Side-chain swaps in a nanobody against a Thalassospira carboxymuconolactone decarboxylase-like domain-containing protein

Target sequence: MSRFDVPKSSPKIFEAMLGLATSLEDSPQIPRVLRDLVECRVSQINGCSHCLRMHAKSHADHGGDAIKVTMLAVWRAAKGYDEAERAALDWAECLTEAVDQDRISQSYRKLVDHFEEDAISELTCIISTMNAWNRLGIAQHELA

Starting nanobody (VHH): EVQLVESGGGLVQAGGSLRLSCVASGIDVEDSALAWYRQPPGNERDWVATIFREATYYADSVKGRFTVSRDNAKNTLYLQMNSLEPEDTATYYCWDFFNYIWGQGTLVTVSS

Folding the sequences together gives this model.
């Protein structure tokens, strides 16, 4: 059941959102498997079942290890994530949950051990855009 | 209920052209945000092109060679691919942003 339809009611705003999404699709800095994993985690936190399903499938299609999506809710305690993945997931969580500047600073220090500035910028845009899409999705739809 | 069915793939020589079709049912392509993606053998699925109303968007790797379009009467999305290169070899998928639905894909092989 749809409550409202952003593309229909706000076509120019939706067009701008598509432009941003397509710019991120054409960005080479973050490996797609890692991007999918991060987008899955953000979608879990925001409760967007449509988005989670899409990015979990994309992760599998890009050769990602299915156990990483299965264990994602407990990634901090689970084996099988390398340090770059852990840094990216931590960044995703601290930017999706309530803002805490000390937490963000700590997460950023881990990020710089694994990613150059362009990659950090792209990752941050991926996370921010996923949050926006998640919110649009959960606001417009009651259930998947 | 919503379905996307790609066709038109095949074997083509480098420098050649091919037009892919994605026939939609359960949606109107006129009012939809639709995209083409491709997955080269053994590689990640990459975005190719998006169309919504009058707006079209293209990946840098295909800009100037590929054109996305639609035929509202046939409820069909098209990808016209010109000046094909071996690097364009991939399975091509259409995608519906509104319903989060992929098509089954159609294979394009570009030989040198």

The site was mostly helical. Target residues P7, P11, F14, L18, G19 and T22 formed a largely nonpolar surface, bordered by the acidic E15, E25 and D26, and a second stretch ran from H50 to H62. All structures and binding effects described here were computed, and none was measured. Residues are numbered sequentially along each chain, without an antibody numbering scheme. Each mutant was made from the current lead, initially the starting nanobody, and compared with it.

A59R+F97M was a better predicted binder and became the current lead. In CDR3, F97 had rested against target L18, whereas the flexible M97 reached F14 and W133 as well. Position 59 in CDR2 only grazed target D26, before and after. The wider nonpolar contact could explain the gain, but neither swap was tested alone.

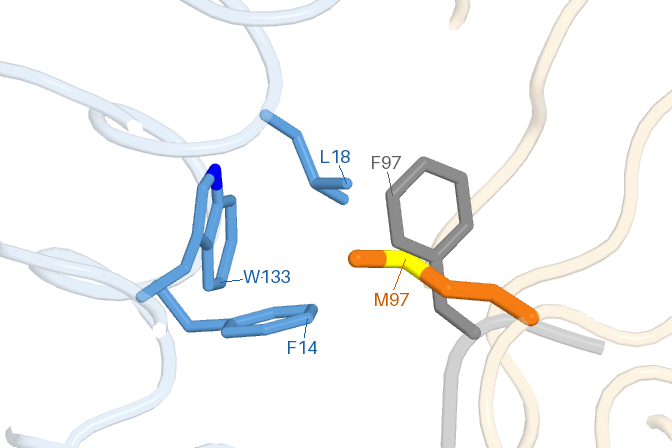
F97M beside target F14, L18 and W133, with the old side chain gray, the new one orange and target residues blue. In every panel, a dashed line is a polar contact in that particular model; the text follows the consensus of the predictions, so the two can differ.

Y57H, in CDR2, weakened the modelled interaction. The tyrosine had hydrogen-bonded to the backbone of target E15 and lain across L18, G19 and T22. The mutant could not be placed reliably, but histidine's smaller, more polar ring probably suited that surface less well.

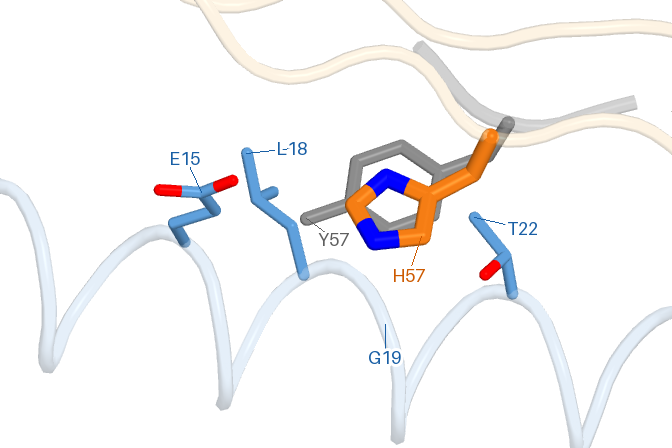
Y57H with target E15, L18, G19 and T22.

With Y100R in CDR3, the modelled interaction got much weaker. In the current lead, Y100 leaned on target H50 and M54, and no dependable pose emerged with arginine. Losing the ring may have mattered, as may adding a positive charge near a target helix that already carried R53 and K57.

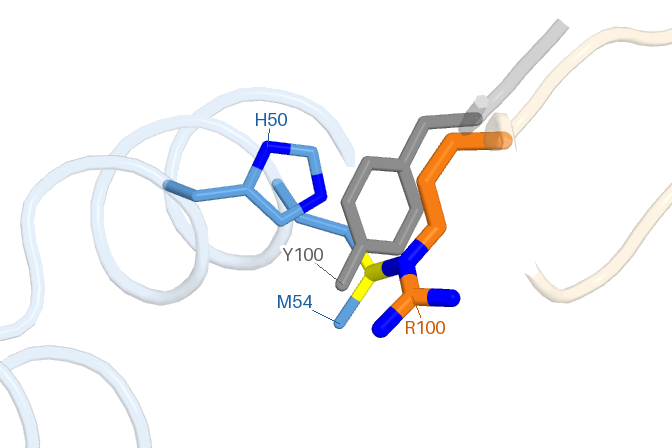
Y100R with target H50 and M54.

A33P, in CDR1, made a far poorer predicted binder. The alanine had sat against target F14, while the mutant's placement was uncertain. Proline restricts the backbone and lacks an amide hydrogen, so it may have distorted this part of the nanobody.

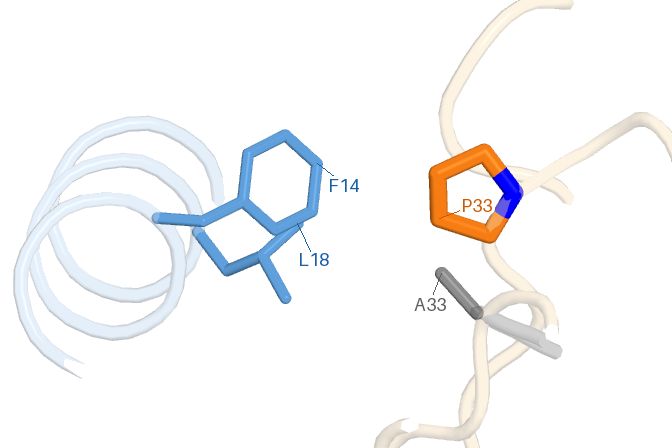
A33P with target F14 and L18.

Y57L+Y100F weakened the modelled interaction greatly. The pair replaced the ring covering target L18, G19 and T22 and removed the hydroxyl from the ring beside target H50 and M54. No trustworthy complex was predicted, and this mutant alone could not separate the two effects.

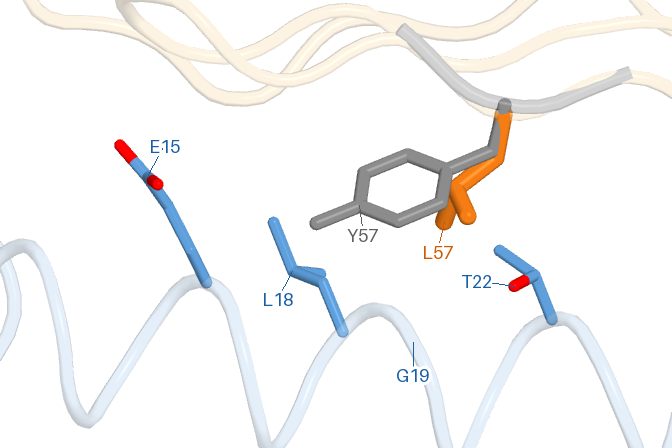
Y57L from the double mutant, laid onto the earlier design's pose, with target E15, L18, G19 and T22.

Y57L by itself was also a far poorer predicted binder, again without a reliable pose. This swap was thus enough to cause a large loss, which left the effect of Y100F unknown. Leucine is nonpolar, but it presumably could not match a flat ring over target G19, where the absence of a side chain exposes the helix backbone.

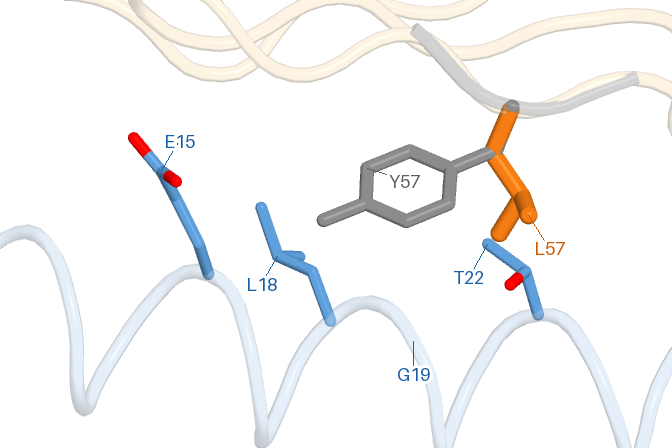
Y57L laid onto the earlier design's pose, with target E15, L18, G19 and T22.

After F52I in CDR2, the modelled interaction was much weaker. F52 had nestled among target P7, P11, F14, E15 and L18, and the mutant found no convincing position. A shorter, branched side chain was probably unable to span those helical turns.

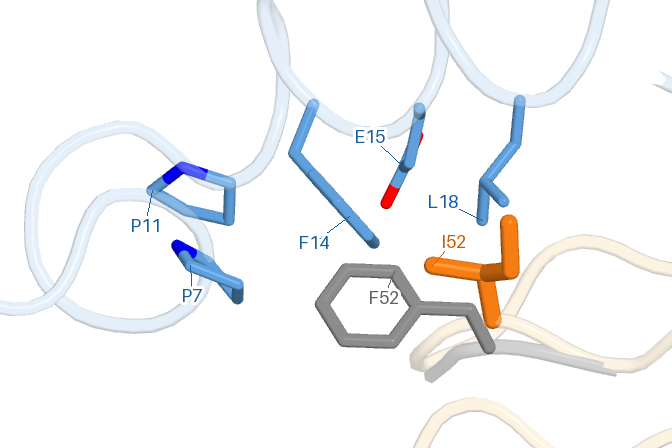
F52I laid onto the earlier design's pose, with target P7, P11, F14, E15 and L18.

A33V strengthened the modelled interaction and joined A59R+F97M in the current lead. Where alanine had touched only target F14, valine also met L18, which suggested that its extra methyl groups filled a small nonpolar gap. Elsewhere, binder Y37 gained a hydrogen bond to target E25. Binder E44, F52 and M97 lost their contacts with target H62, P11 and F14, respectively.

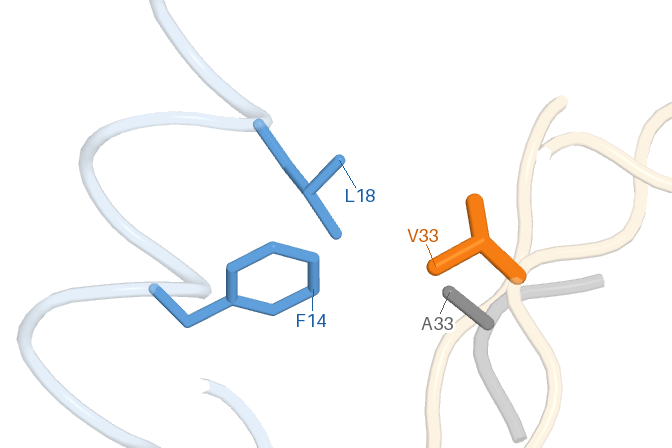
A33V with target F14 and L18.

F52Y gave a far poorer predicted binder. The phenylalanine had by now settled against target P7, F14, E15 and L18, and the tyrosine version could not be positioned with confidence. Since only a hydroxyl was added, the tip of the ring may have lacked room or a hydrogen-bonding partner for it.

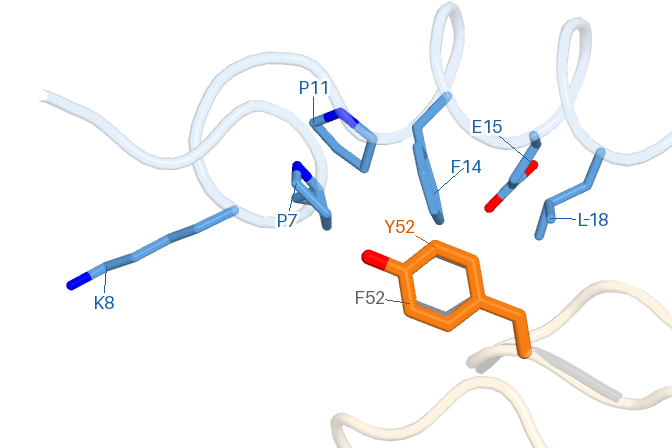
F52Y laid onto the earlier design's pose, with target P7, K8, P11, F14, E15 and L18.

F52L left the modelled interaction much weaker, with no credible pose. Leucine kept the nonpolar character but gave up the broad aromatic face next to target F14 and L18. Together with F52I, this suggested that hydrophobicity alone was insufficient here.

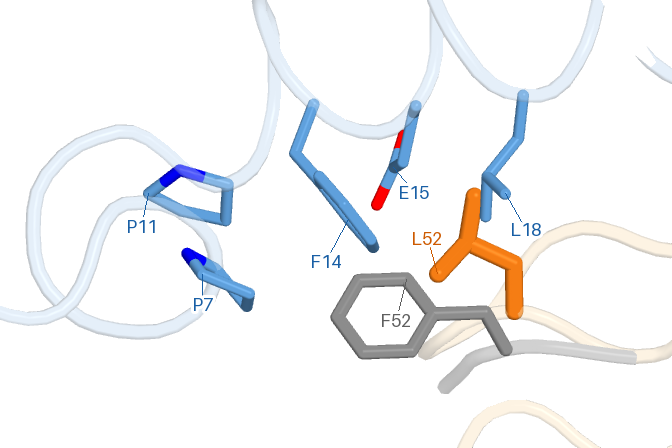
F52L laid onto the earlier design's pose, with target P7, P11, F14, E15 and L18.

The F52M mutant was a much poorer predicted binder too. The nanobody adopted a different pose, in which M52 merely brushed target P7 and made none of the ring's contacts with F14, E15 and L18. A slender, flexible chain apparently could not hold the original arrangement.

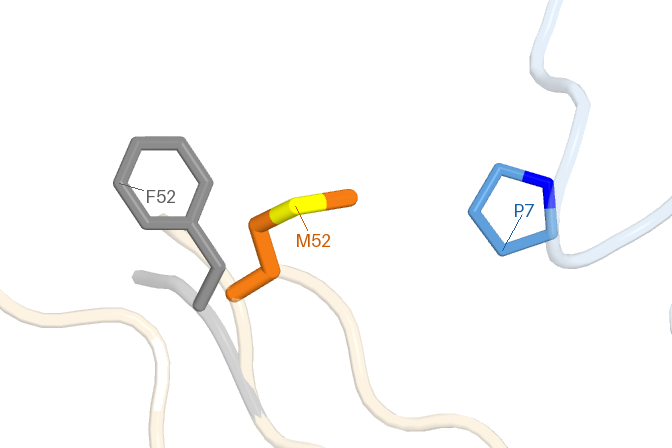
F52M with target P7, the old binder laid onto the new pose.

R53Y+A55H, both in CDR2, sharply weakened the modelled interaction. Binder R53 had only skimmed target P7, K8 and P11, while A55 had sat against target E15. The mutant's pose was unresolved. Two new rings may have crowded the helix, or the arginine may have been needed, but the loss could not be assigned to either swap.

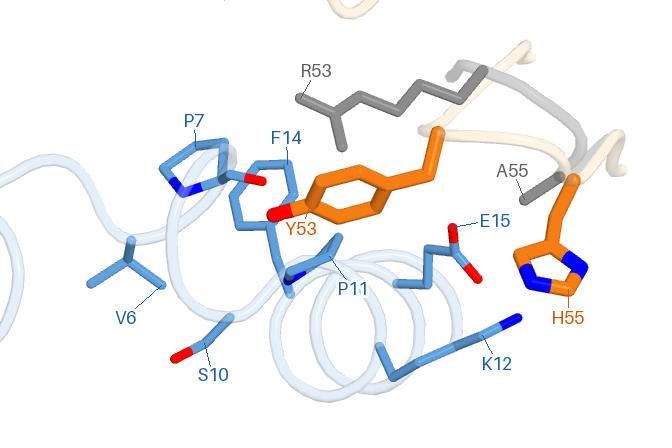
R53Y+A55H laid onto the earlier design's pose, with target P7, P11, F14, E15 and their neighbours.

V33L+Y100E produced a far poorer predicted binder. L33 kept valine's contacts with target F14 and L18. Y100 had lain against target K57 in the current lead, whereas E100 touched target H50 and M54, hydrogen-bonded to H50 and formed a salt bridge with the target's R53. Binder E44 regained target H62, but binder Y37 lost its hydrogen bond to target E25 and M97 came away from target L18. The larger leucine may have displaced its neighbours, or stripping water from glutamate may have cost more than its new bonds repaid. Neither swap was tried separately.

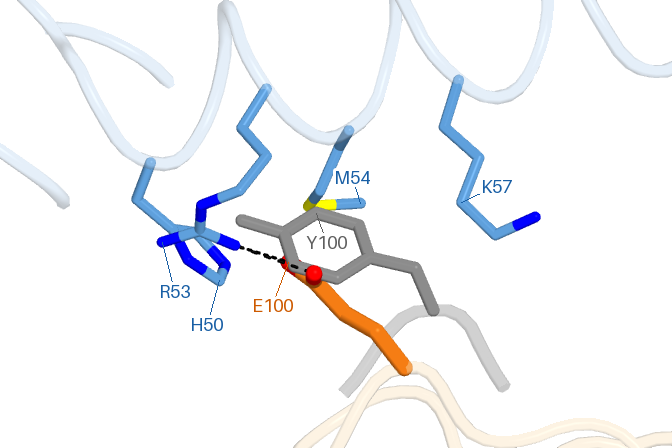
Y100E with target H50, R53, M54 and K57.

With Y57F the modelled interaction got stronger, and the swap was carried forward. The ring still covered target L18, G19 and T22, although the hydrogen bond to the E15 backbone was gone. Binder Y100 also gained a hydrogen bond to the backbone of target S58. Alongside the histidine and leucine results, this implied that the nonpolar aromatic ring was the useful part of Y57.

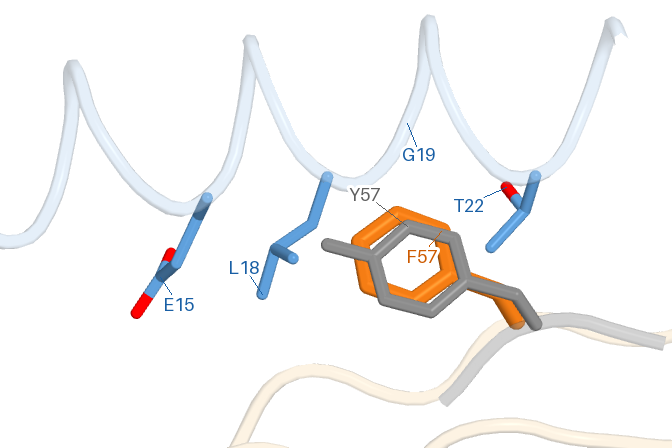
Y57F with target E15, L18, G19 and T22.

F52W was a better predicted binder and became the current lead. Tryptophan retained the contacts with target P7, F14, E15 and L18 and recovered the one with P11. Its broader ring system probably covered more of this patch, without the projecting hydroxyl of tyrosine.

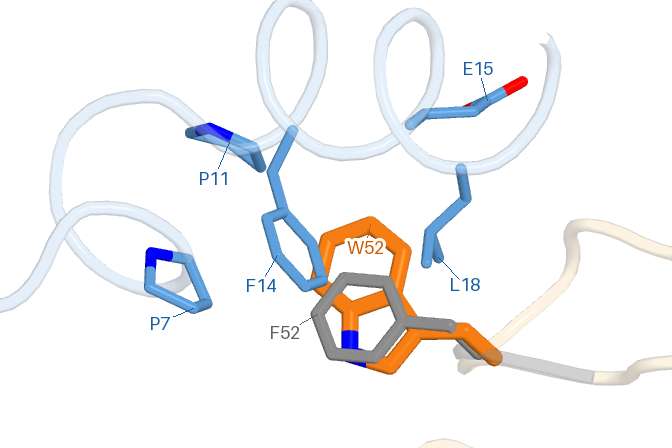
F52W with target P7, P11, F14, E15 and L18.

F57V made the modelled interaction much weaker. No reliable complex was obtained, and valine was probably too short to replace the ring across target L18, G19 and T22. As with leucine, a branched aliphatic group seemed a poor match for this shallow surface.

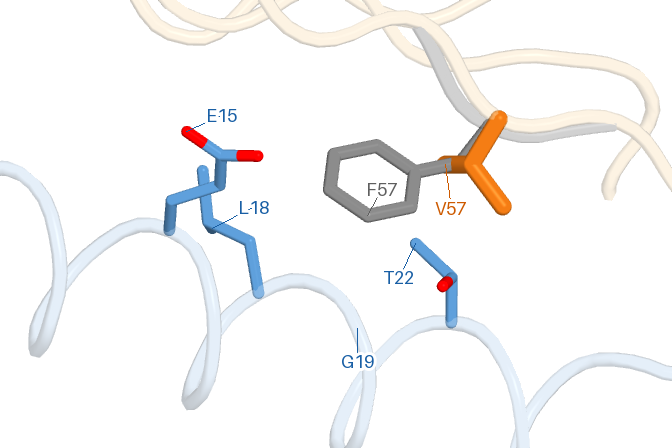
F57V laid onto the earlier design's pose, with target E15, L18, G19 and T22.

R53E yielded a far poorer predicted binder, whose placement was uncertain. Binder R53 had made only glancing contact with target P7, K8 and P11, so the contacts did not explain the loss. Reversing the charge might have disturbed CDR2 or added longer-range repulsion from the site's acidic residues.

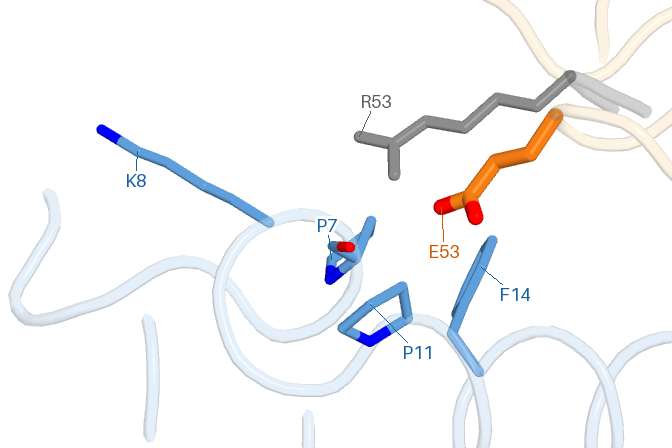
R53E laid onto the earlier design's pose, with target P7, K8, P11 and F14.

The best design overall carried A33V+F52W+Y57F+A59R+F97M. It was a far better predicted binder than the starting nanobody, and its interface was modelled with confidence.

Final sequence: EVQLVESGGGLVQAGGSLRLSCVASGIDVEDSVLAWYRQPPGNERDWVATIWREATFYRDSVKGRFTVSRDNAKNTLYLQMNSLEPEDTATYYCWDMFNYIWGQGTLVTVSS

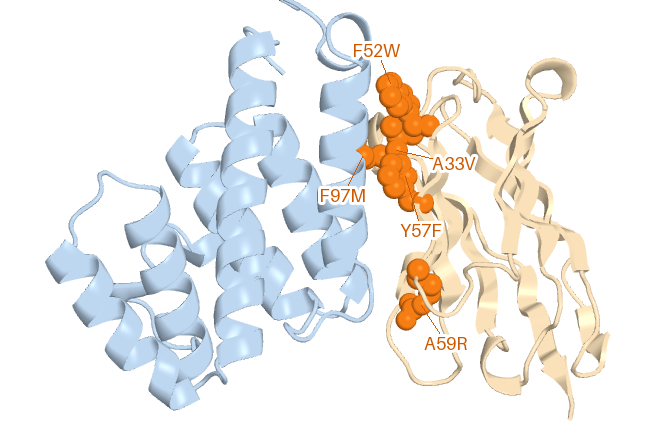
The whole final complex, with the target pale blue, the binder pale orange and side chains that differ from the start as orange spheres.

The predictions favored close nonpolar coverage of the target from P7 to T22, led by two aromatic residues in CDR2. Binder position 52 did best with tryptophan, spanning target P7 to L18, and position 57 with phenylalanine over L18, G19 and T22. Valine at binder position 33 fitted against target F14 and L18. Binder M97 and F98 met the same patch, though M97 was only ever introduced together with R59. Around this core, binder W47 and T50 lay against target T22, Y37 hydrogen-bonded to target E25, and Y100 rested on target M54, K57 and S58.

The predictions disfavored aliphatic side chains at binder positions 52 and 57, tyrosine at 52, histidine at 57, proline at 33, arginine at 100 and glutamate at 53. On this surface they tended to reward well-fitted rings and a modest gain in nonpolar bulk. A hydrogen bond or salt bridge did not ensure a better predicted binder, and a residue with little contact was not necessarily free to change.